The target is a SnoaL-like domain protein from Rhodococcus.

Target sequence: MSAEQNIEITKKGYAAFSAGDAEAAMEALADDIEWIIPGDSAVSGSYHGKAEVGGLWMKMAEKALATSPQHFLGDDERVVVLTHVTAGGEGWDSADVMTFRDGKVVKIQTAGDTAKFEKVFGSR

Starting minibinder sequence: DEDDFDFRFEEDDDDDSFRVAFEDDDDVEYYELPLDDDGDPEIARWLKRLLKNVDRNQWSDAKTVVRALEEAFEERRR

Co-folded model of the target and the binder:
């Protein structure tokens, strides 16, 4: 898949997530998706498969997490999303690095403010 | 025990690019990102804000972001 195709898929996923359409947001993810959230917060760790990602999204919804993606950049293997995140009355900048295989996301590596993750979601 | 990791932004006002350097005791890894044309000064500012808030346990995550951006910009130039 081309960089532009991967970016379009990513944009659709973020738009669906923001609209609260979990089914549509899941369409971009491979069945073997791995999502890694850094730090020692209650949401930090590795999420394997769509069911566990859904559980993560429920935790995010409990704190009204909203994302405002500002930049999408990529190539034929990865897309980087630079986004502003708000949750639990806090705001921070974050990045998601998405690895693609055959038009599906197989890995998401989040980087962001782990102190804010812990403040909003609590310690593990 | 924790490693003594550091990163910094290296900019030249006369240059159309900037570098992000990740410094380990024995090694320094450099990533060069354009500021104009295929790069965006706003992206450089975003990256600086992001990296200021990344702690040491996220350093490999931060490198992953910077490397992916570098590759994306190289793709645009090709």
């Amino acid at each position: 898949m081309s960089a532009e195709q991967n970016i379009e898929i990513t944009k659709k996923g973020y738009a669906a997530f923001s609209a609260g359409d979990a089914e549509a947001a899941m369409e971009a993810l491979a069945d073997d998706i791995e999502w890694i959230i850094p730090g020692d917060s209650a949401v930090s760790g590795s999420y394997h498969g769509k069911a566990e990602v859904g559980g993560l999204w429920m935790k995010m919804a409990e704190k009204a997490l909203a994302t405002s993606p500002q930049h999408f950049l990529g190539d034929d293997e990865r897309v980087v999303v630079l986004t502003h995140v708000t949750a639990g009355g806090e705001g921070w900048d974050s990045a998601d690095v998405m690895t693609f295989r055959d038009g599906k996301v197989v890995k998401i590596q989040t980087a962001g403010d782990t102190a804010k993750f812990e403040k909003v979601f609590g310690s593990r | 025990d924790e490693d003594d990791f550091d990163f910094r932004f290296e900019e030249d006002d006369d240059d159309d690019s900037f570098r992000v350097a990740f410094e380990d005791d024995d090694d320094v890894e450099y990533y060069e990102l354009p500021l104009d044309d295929d790069g965006d000064p706003e992206i450089a500012r975003w990256l600086k804000r992001l990296l200021k808030n990344v702690d040491r346990n996220q350093w490999s995550d931060a490198k992953t972001v910077v490397r992916a951006l570098e590759e994306a910009f190289e793709e645009r130039r090709r």

Nothing here was measured in an assay: every structure and every effect on binding is a model's prediction.

The first variant carries D36E and W46S, and it is predicted to bind far more tightly than the start. In binder helix 1, W46 lies against target Q70, L82, T83, H84 and D93. Serine trades that broad contact for a hydrogen bond to target H71, while binder L50 gains contact with target D93 and binder R67 no longer sits close to the like-charged target R78. A smaller side chain may let the helices settle better, although the change is not tested apart from D36E, in a loop with no steady target contact. This variant becomes the running best.

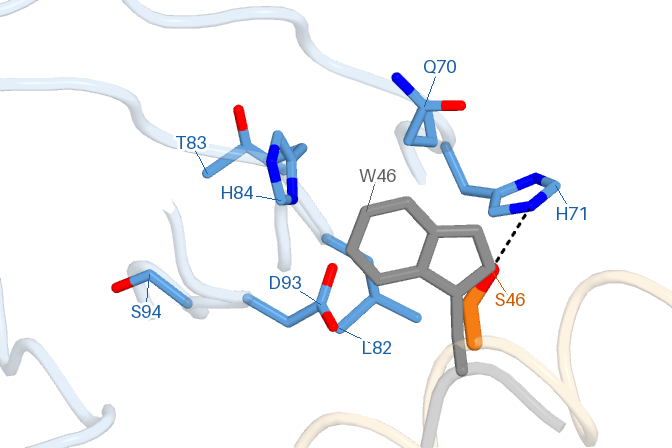
W46S is shown with the old side chain in gray, the new one in orange, and target residues including H71, L82 and D93 in blue. Each close-up shows one of several predicted models, with close polar atoms joined by dashes; the text goes by what most predictions agree on, which may be fewer bonds.

Combining I43T, V65I and A68V ranks far lower. In the running best, I43 in helix 1 rests on target H71 and L73. In helix 2, V65 rests on target A95 and V97, and A68 just grazes target R78, V80 and V97. The variant cannot be placed reliably on the target, so its contacts cannot show which mutation is responsible.

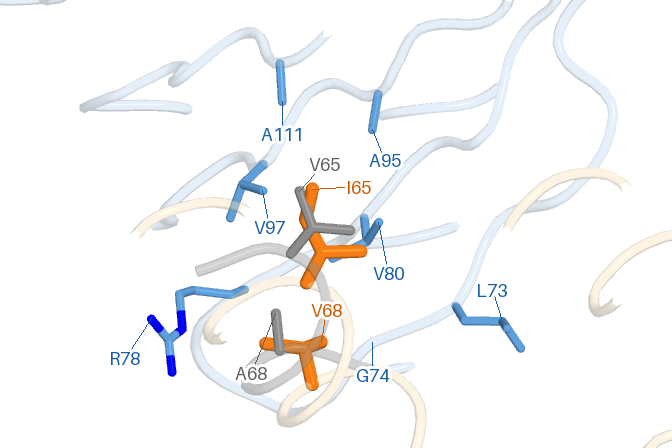
V65I and A68V appear with target R78, V80, A95 and V97.

L69I with F73W is predicted to be strongly deleterious. Both sit in helix 2, where the original side chains touch target L73. Isoleucine keeps target V80 but exchanges L73 for L82, and tryptophan finds no steady partner. Uncovering the hydrophobic target L73 is a plausible cost.

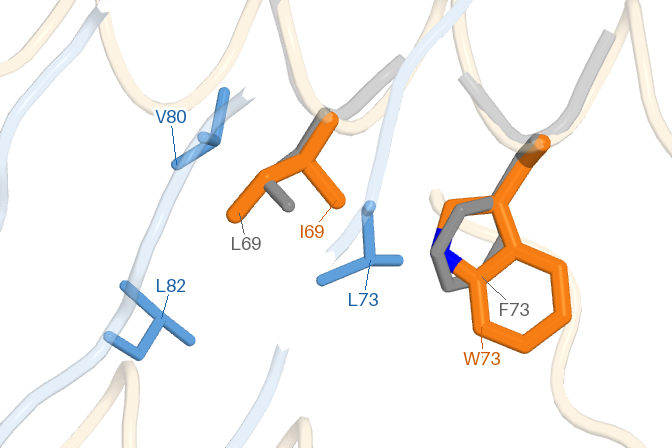
L69I and F73W are drawn beside target L73, V80 and L82.

Pairing A68V with F73W is predicted to diminish binding sharply. Both enlarge helix 2 side chains, one near target V80 and the other on target L73. No dependable binding arrangement emerges, so crowding is only a guess.

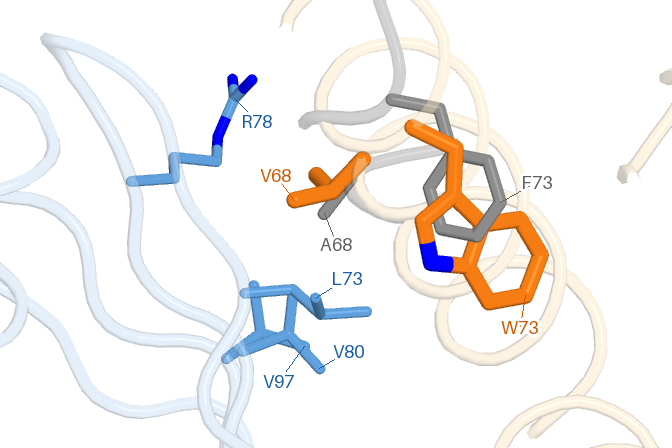
A68V and F73W are shown with target L73, R78, V80 and V97.

With A68L and E75Q, the design ranks far lower. Leucine adds bulk where alanine skims the target's strands, and glutamine removes the charge from a helix 2 residue that touches target A3 and D75. The modelled placement is again uncertain. Suspicion falls on enlarging binder A68, though it has always changed alongside something else.

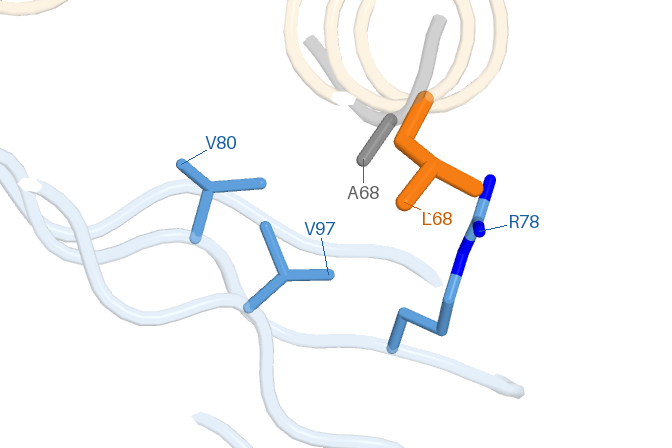
A68L, with the variant overlaid on the earlier design's pose, is shown near target R78, V80 and V97.

A variant with L47Y, D61H and R67Q is predicted to bind more weakly. In helix 1, Y47 makes fuller contact with target L82. In helix 2, H61 gives up aspartate's hydrogen bond to target Q109, instead touching target I36, P38 and A111 and bonding to the T110 backbone. Binder position 67 still only brushes target R78. Elsewhere, binder S46, N53 and L69 lose their respective interactions with target H71, D113 and L73, which may outweigh the gains.

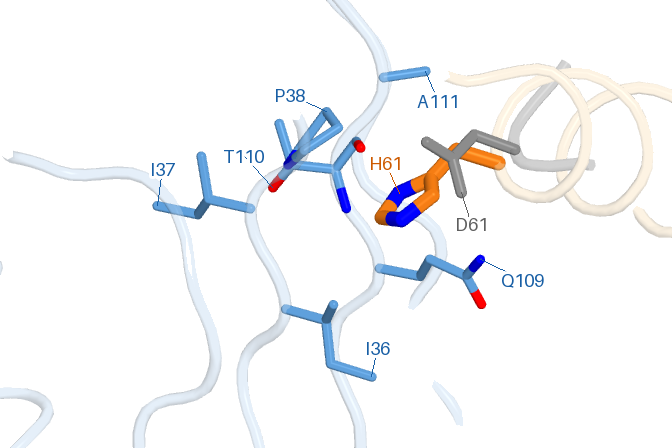
D61H is shown among target I36, P38, Q109, T110 and A111.

Together, V54L, T64V and E71T are predicted to be highly deleterious. Binder loop residue V54 scarcely reaches target G112. In helix 2, T64 rests on target V97, and E71 forms a salt bridge with target R78 while lying near the like-charged target D75. Threonine cannot keep that bridge, which may matter, but there is no trustworthy model of the complex to confirm it.

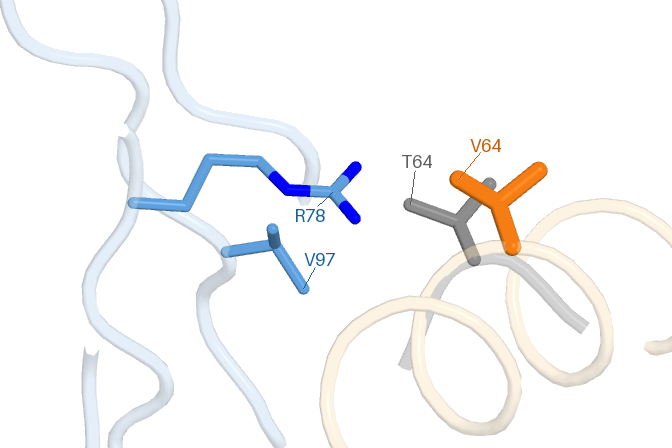
T64V, with the variant superimposed on the earlier design's pose, appears beside target R78 and V97.

The combination of D38E, N57R and D61V is predicted to boost binding. In helix 2, N57 has no steady partner, whereas the long, positive arginine forms a salt bridge with D40 in a target loop. V61 loses the hydrogen bond to target Q109 but lies against both Q109 and A111, and binder L50 shifts from target D93 to A111. Charge pairing and nonpolar packing could each help, while binder loop position 38 stays out of contact. All three mutations join D36E and W46S in the new running best.

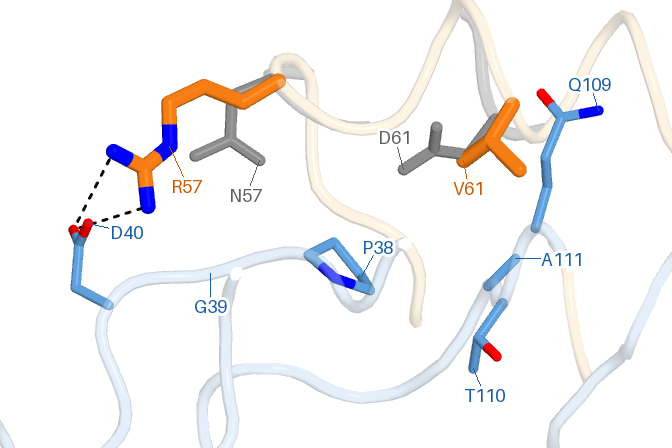
D61V and N57R are shown with target D40, Q109 and A111.

Adding I43T, V54I and V65I gives a variant that ranks far below this running best. T43 hydrogen-bonds to target H71 but lets go of target L73. I65 moves from target A95 to V80 while keeping V97, and I54 remains at the margin of the interface. The loss of hydrophobic cover on target L73 is one candidate explanation, but other packing also goes, including binder T64 on target V97.

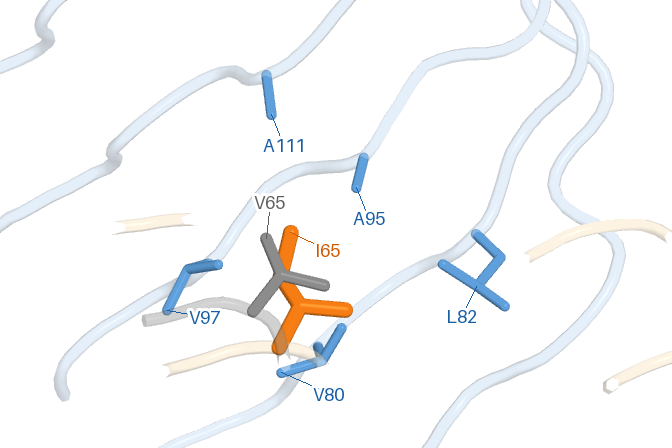
V65I is drawn with target V80, A95 and V97.

I43T plus A68V is predicted to bind much more weakly. T43 again bonds to target H71 and leaves L73. V68 presses on target G74, R78 and V80, while binder V65 slides from target A95 to V80. The added contact at binder position 68 may therefore come at the price of displacing its helix.

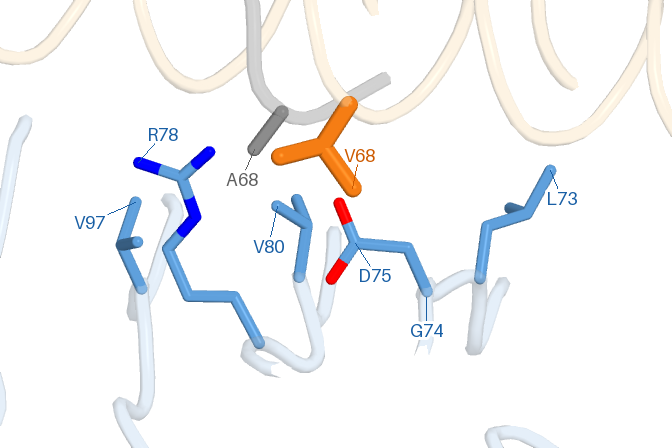
A68V is shown near target G74, R78 and V80.

V65I and L69I together are predicted to be neutral, and the running best stays as it is. Both helix 2 positions keep their partners: target A95 and V97 for I65, and target L73 and V80 for I69. Similar aliphatic side chains seem acceptable when this packing survives. Binder L50, Q58 and T64 lose their respective contacts with target A111, T114 and V97, so those losses alone are unlikely to explain a large drop.

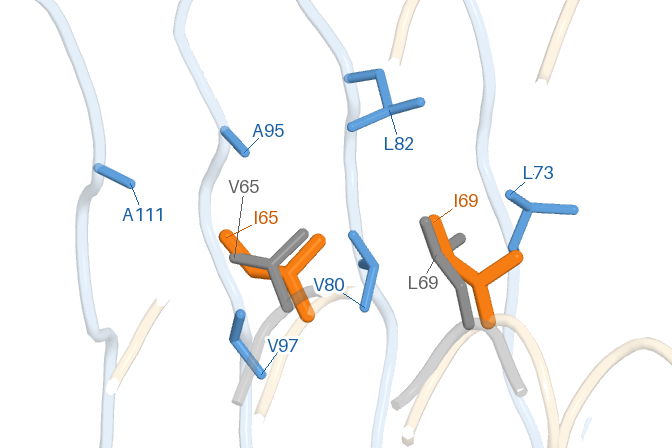
V65I and L69I appear with target L73, V80, A95 and V97.

Introducing G39E and I43T is predicted to diminish binding greatly. Position 39, in binder helix 1, has no steady target contact before or after. T43 makes side-chain and backbone hydrogen bonds to target H71, but it abandons target L73, and binder S46 loses its own bond to H71. New polar bonds seem a poor substitute for isoleucine's hydrophobic contact, though an indirect effect of G39E remains possible.

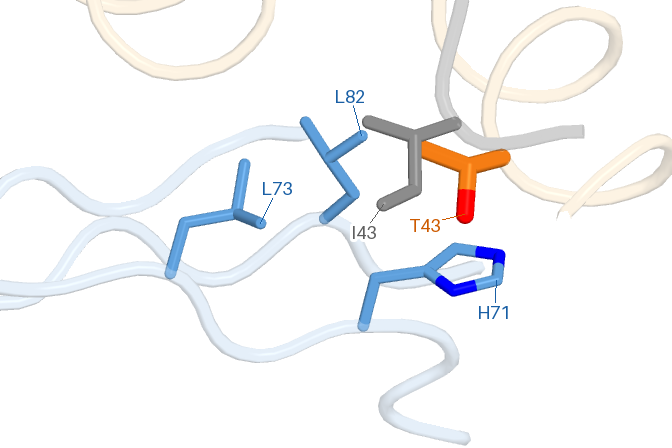
I43T is shown beside target H71, L73 and L82.

The variant bearing Y30E and F73W ranks far lower. Position 30, in binder strand 3, has no lasting target contact with either side chain, although a new charge there could affect the fold. W73 again fails to keep phenylalanine's contact with target L73, and binder V65 and L69 come off target V97 and V80, respectively. The larger ring may be unable to sit where phenylalanine does.

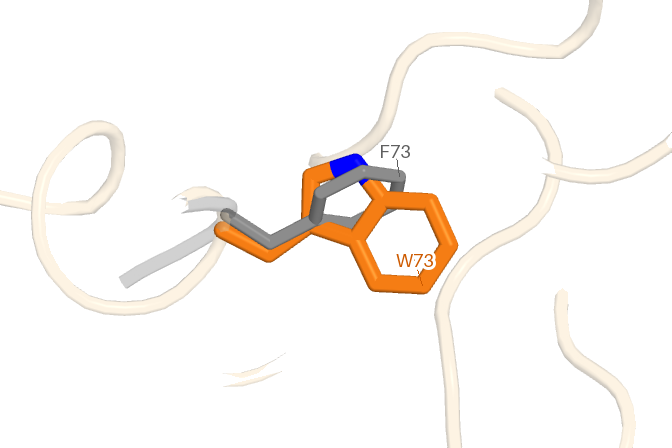
F73W is shown with the old binder overlaid on the new pose and no target residue near enough to draw.

For L35A, L69I and R76K, the predicted effect is strongly deleterious. Neither binder loop position 35 nor helix 2 position 76 holds a steady target contact in the running best or the variant. I69 keeps target L73 but loses V80. Since L69I also occurs in a neutral variant, these contacts leave the size of the drop unexplained.

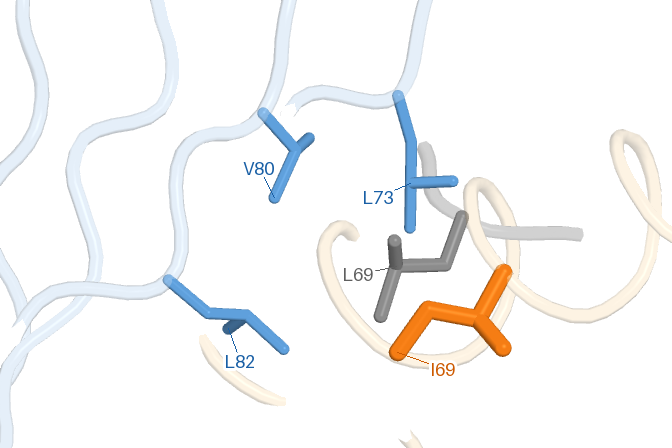
L69I is drawn with target L73, V80 and L82.

With N53R, T64E and E75R, the binder is predicted to bind far more weakly. R53 in helix 1 adds a salt bridge to its existing contact with target D113. In helix 2, E64 leaves target V97 for a salt bridge with target R78, while R75 loses target A3, keeps D75 and bonds to the G74 backbone. Binder A72 loses contact with that same glycine. The contacts offer no clear cause, but exposed salt bridges often contribute little because water already solvates the charges well.

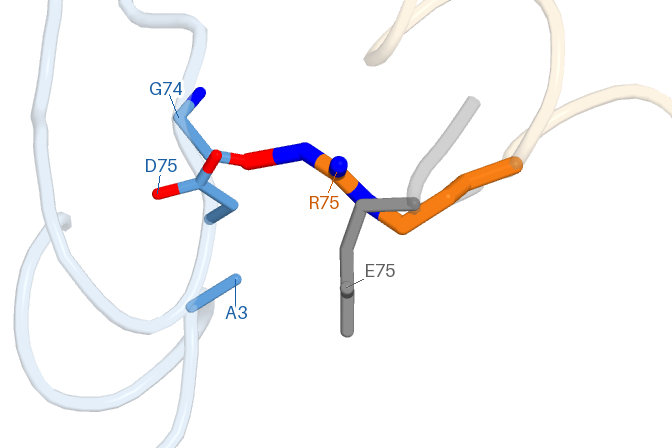
E75R is shown with target A3, G74 and D75.

D27G, R57G and A68I together rank far lower. Position 27, in binder strand 3, has no steady target contact either way. G57 forfeits the salt bridge to target D40, and I68 presses on target R78 and V80 as binder V61 loses target A111. The missing bridge, the extra bulk and glycine's tendency to destabilize helices and strands could all contribute.

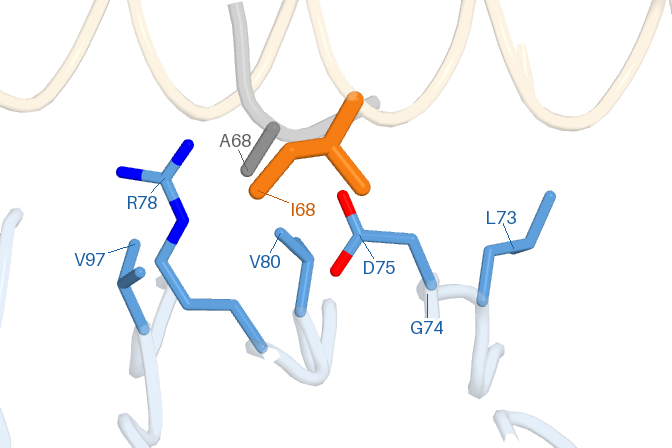
A68I appears among target residues including R78, V80 and V97.

Making L47F and A72Q is predicted to diminish binding substantially. In helix 1, phenylalanine only brushes target L82, as leucine does. In helix 2, A72 fits against target L73 and G74, whereas glutamine makes only glancing contact with target F72 and L73. A long polar side chain may not fit so near the target's backbone, and a new hydrogen bond from binder D40 to target H71 apparently does not compensate.

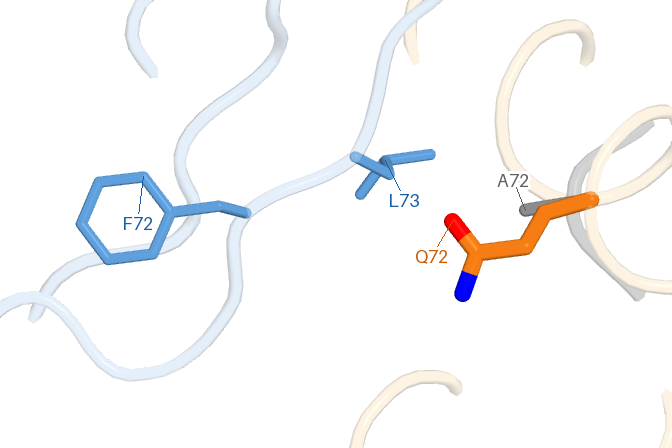
A72Q, with the old binder superimposed on the new pose, is shown beside target F72 and L73.

L69I combined with F73Y is predicted to be deleterious. I69 keeps target L73 and V80 and adds L82, while Y73 stays on target L73. Binder Q58 loses target T114, but it does so in the neutral variant too, so the contacts say little about the decline. Tyrosine's hold on target L73 may be why the drop is milder than with L69I and F73W, although that pair is compared with an earlier running best.

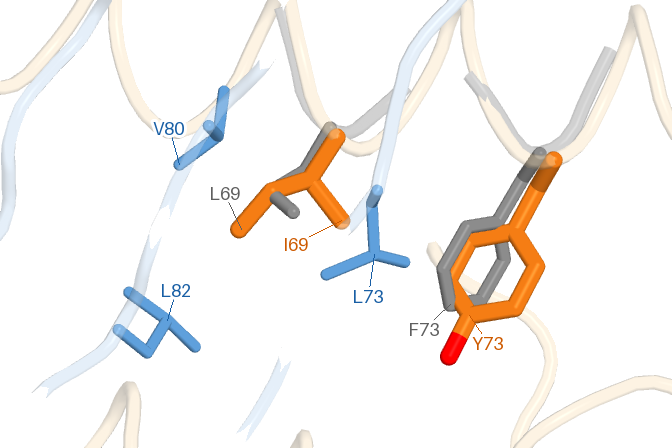
L69I and F73Y are shown with target L73, V80 and L82.

The best design overall carries D36E, D38E, W46S, N57R and D61V. It ranks far higher than the start, and its interface is modelled with confidence.

Final sequence: DEDDFDFRFEEDDDDDSFRVAFEDDDDVEYYELPLEDEGDPEIARSLKRLLKNVDRRQWSVAKTVVRALEEAFEERRR

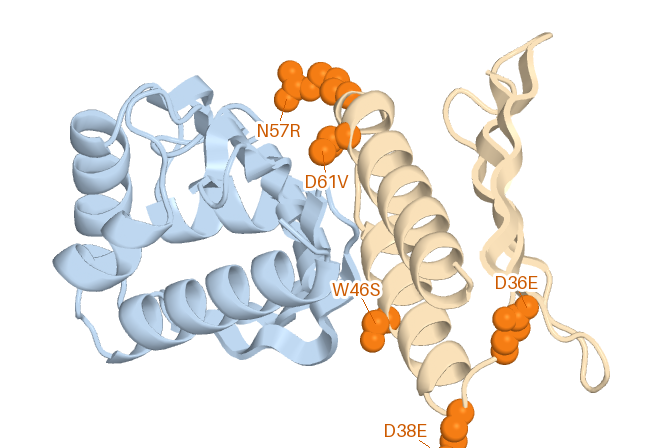
The whole final complex is shown with the target in pale blue, the binder in pale orange, and side chains that differ from the start as orange spheres.

The predictions favor a binder that lays two helices across the hydrophobic surface formed by target L73, V80, L82, A95 and V97. Binder I43, L69, A72 and F73 gather around target L73, while binder T64 and V65 cover target V97. The preferred side chains appear to be isoleucine at binder position 43, medium aliphatic residues at 65 and 69, alanine at 68 and 72, and phenylalanine at 73.

Around that core, the predictions favor a small polar residue at binder position 46 to bond with target H71, a positive one at 57 to reach target D40, and a compact nonpolar one at 61 that joins binder L50 on target A111. The best design also keeps salt bridges from binder R49 and E71 to target D93 and R78, and hydrogen bonds from binder D55 and Q58 to target T114 and the G112 backbone.

In the binder, the predictions argue against threonine at 43, larger residues at 68 or 72, aromatic rings at 47, and tryptophan or, less strongly, tyrosine at 73. Because every variant changes more than one residue, each of these preferences is an inference, best supported where it recurs, as at positions 43, 68 and 73. Overall, the predictions favor keeping the hydrophobic packing intact over gaining polar bonds at its expense.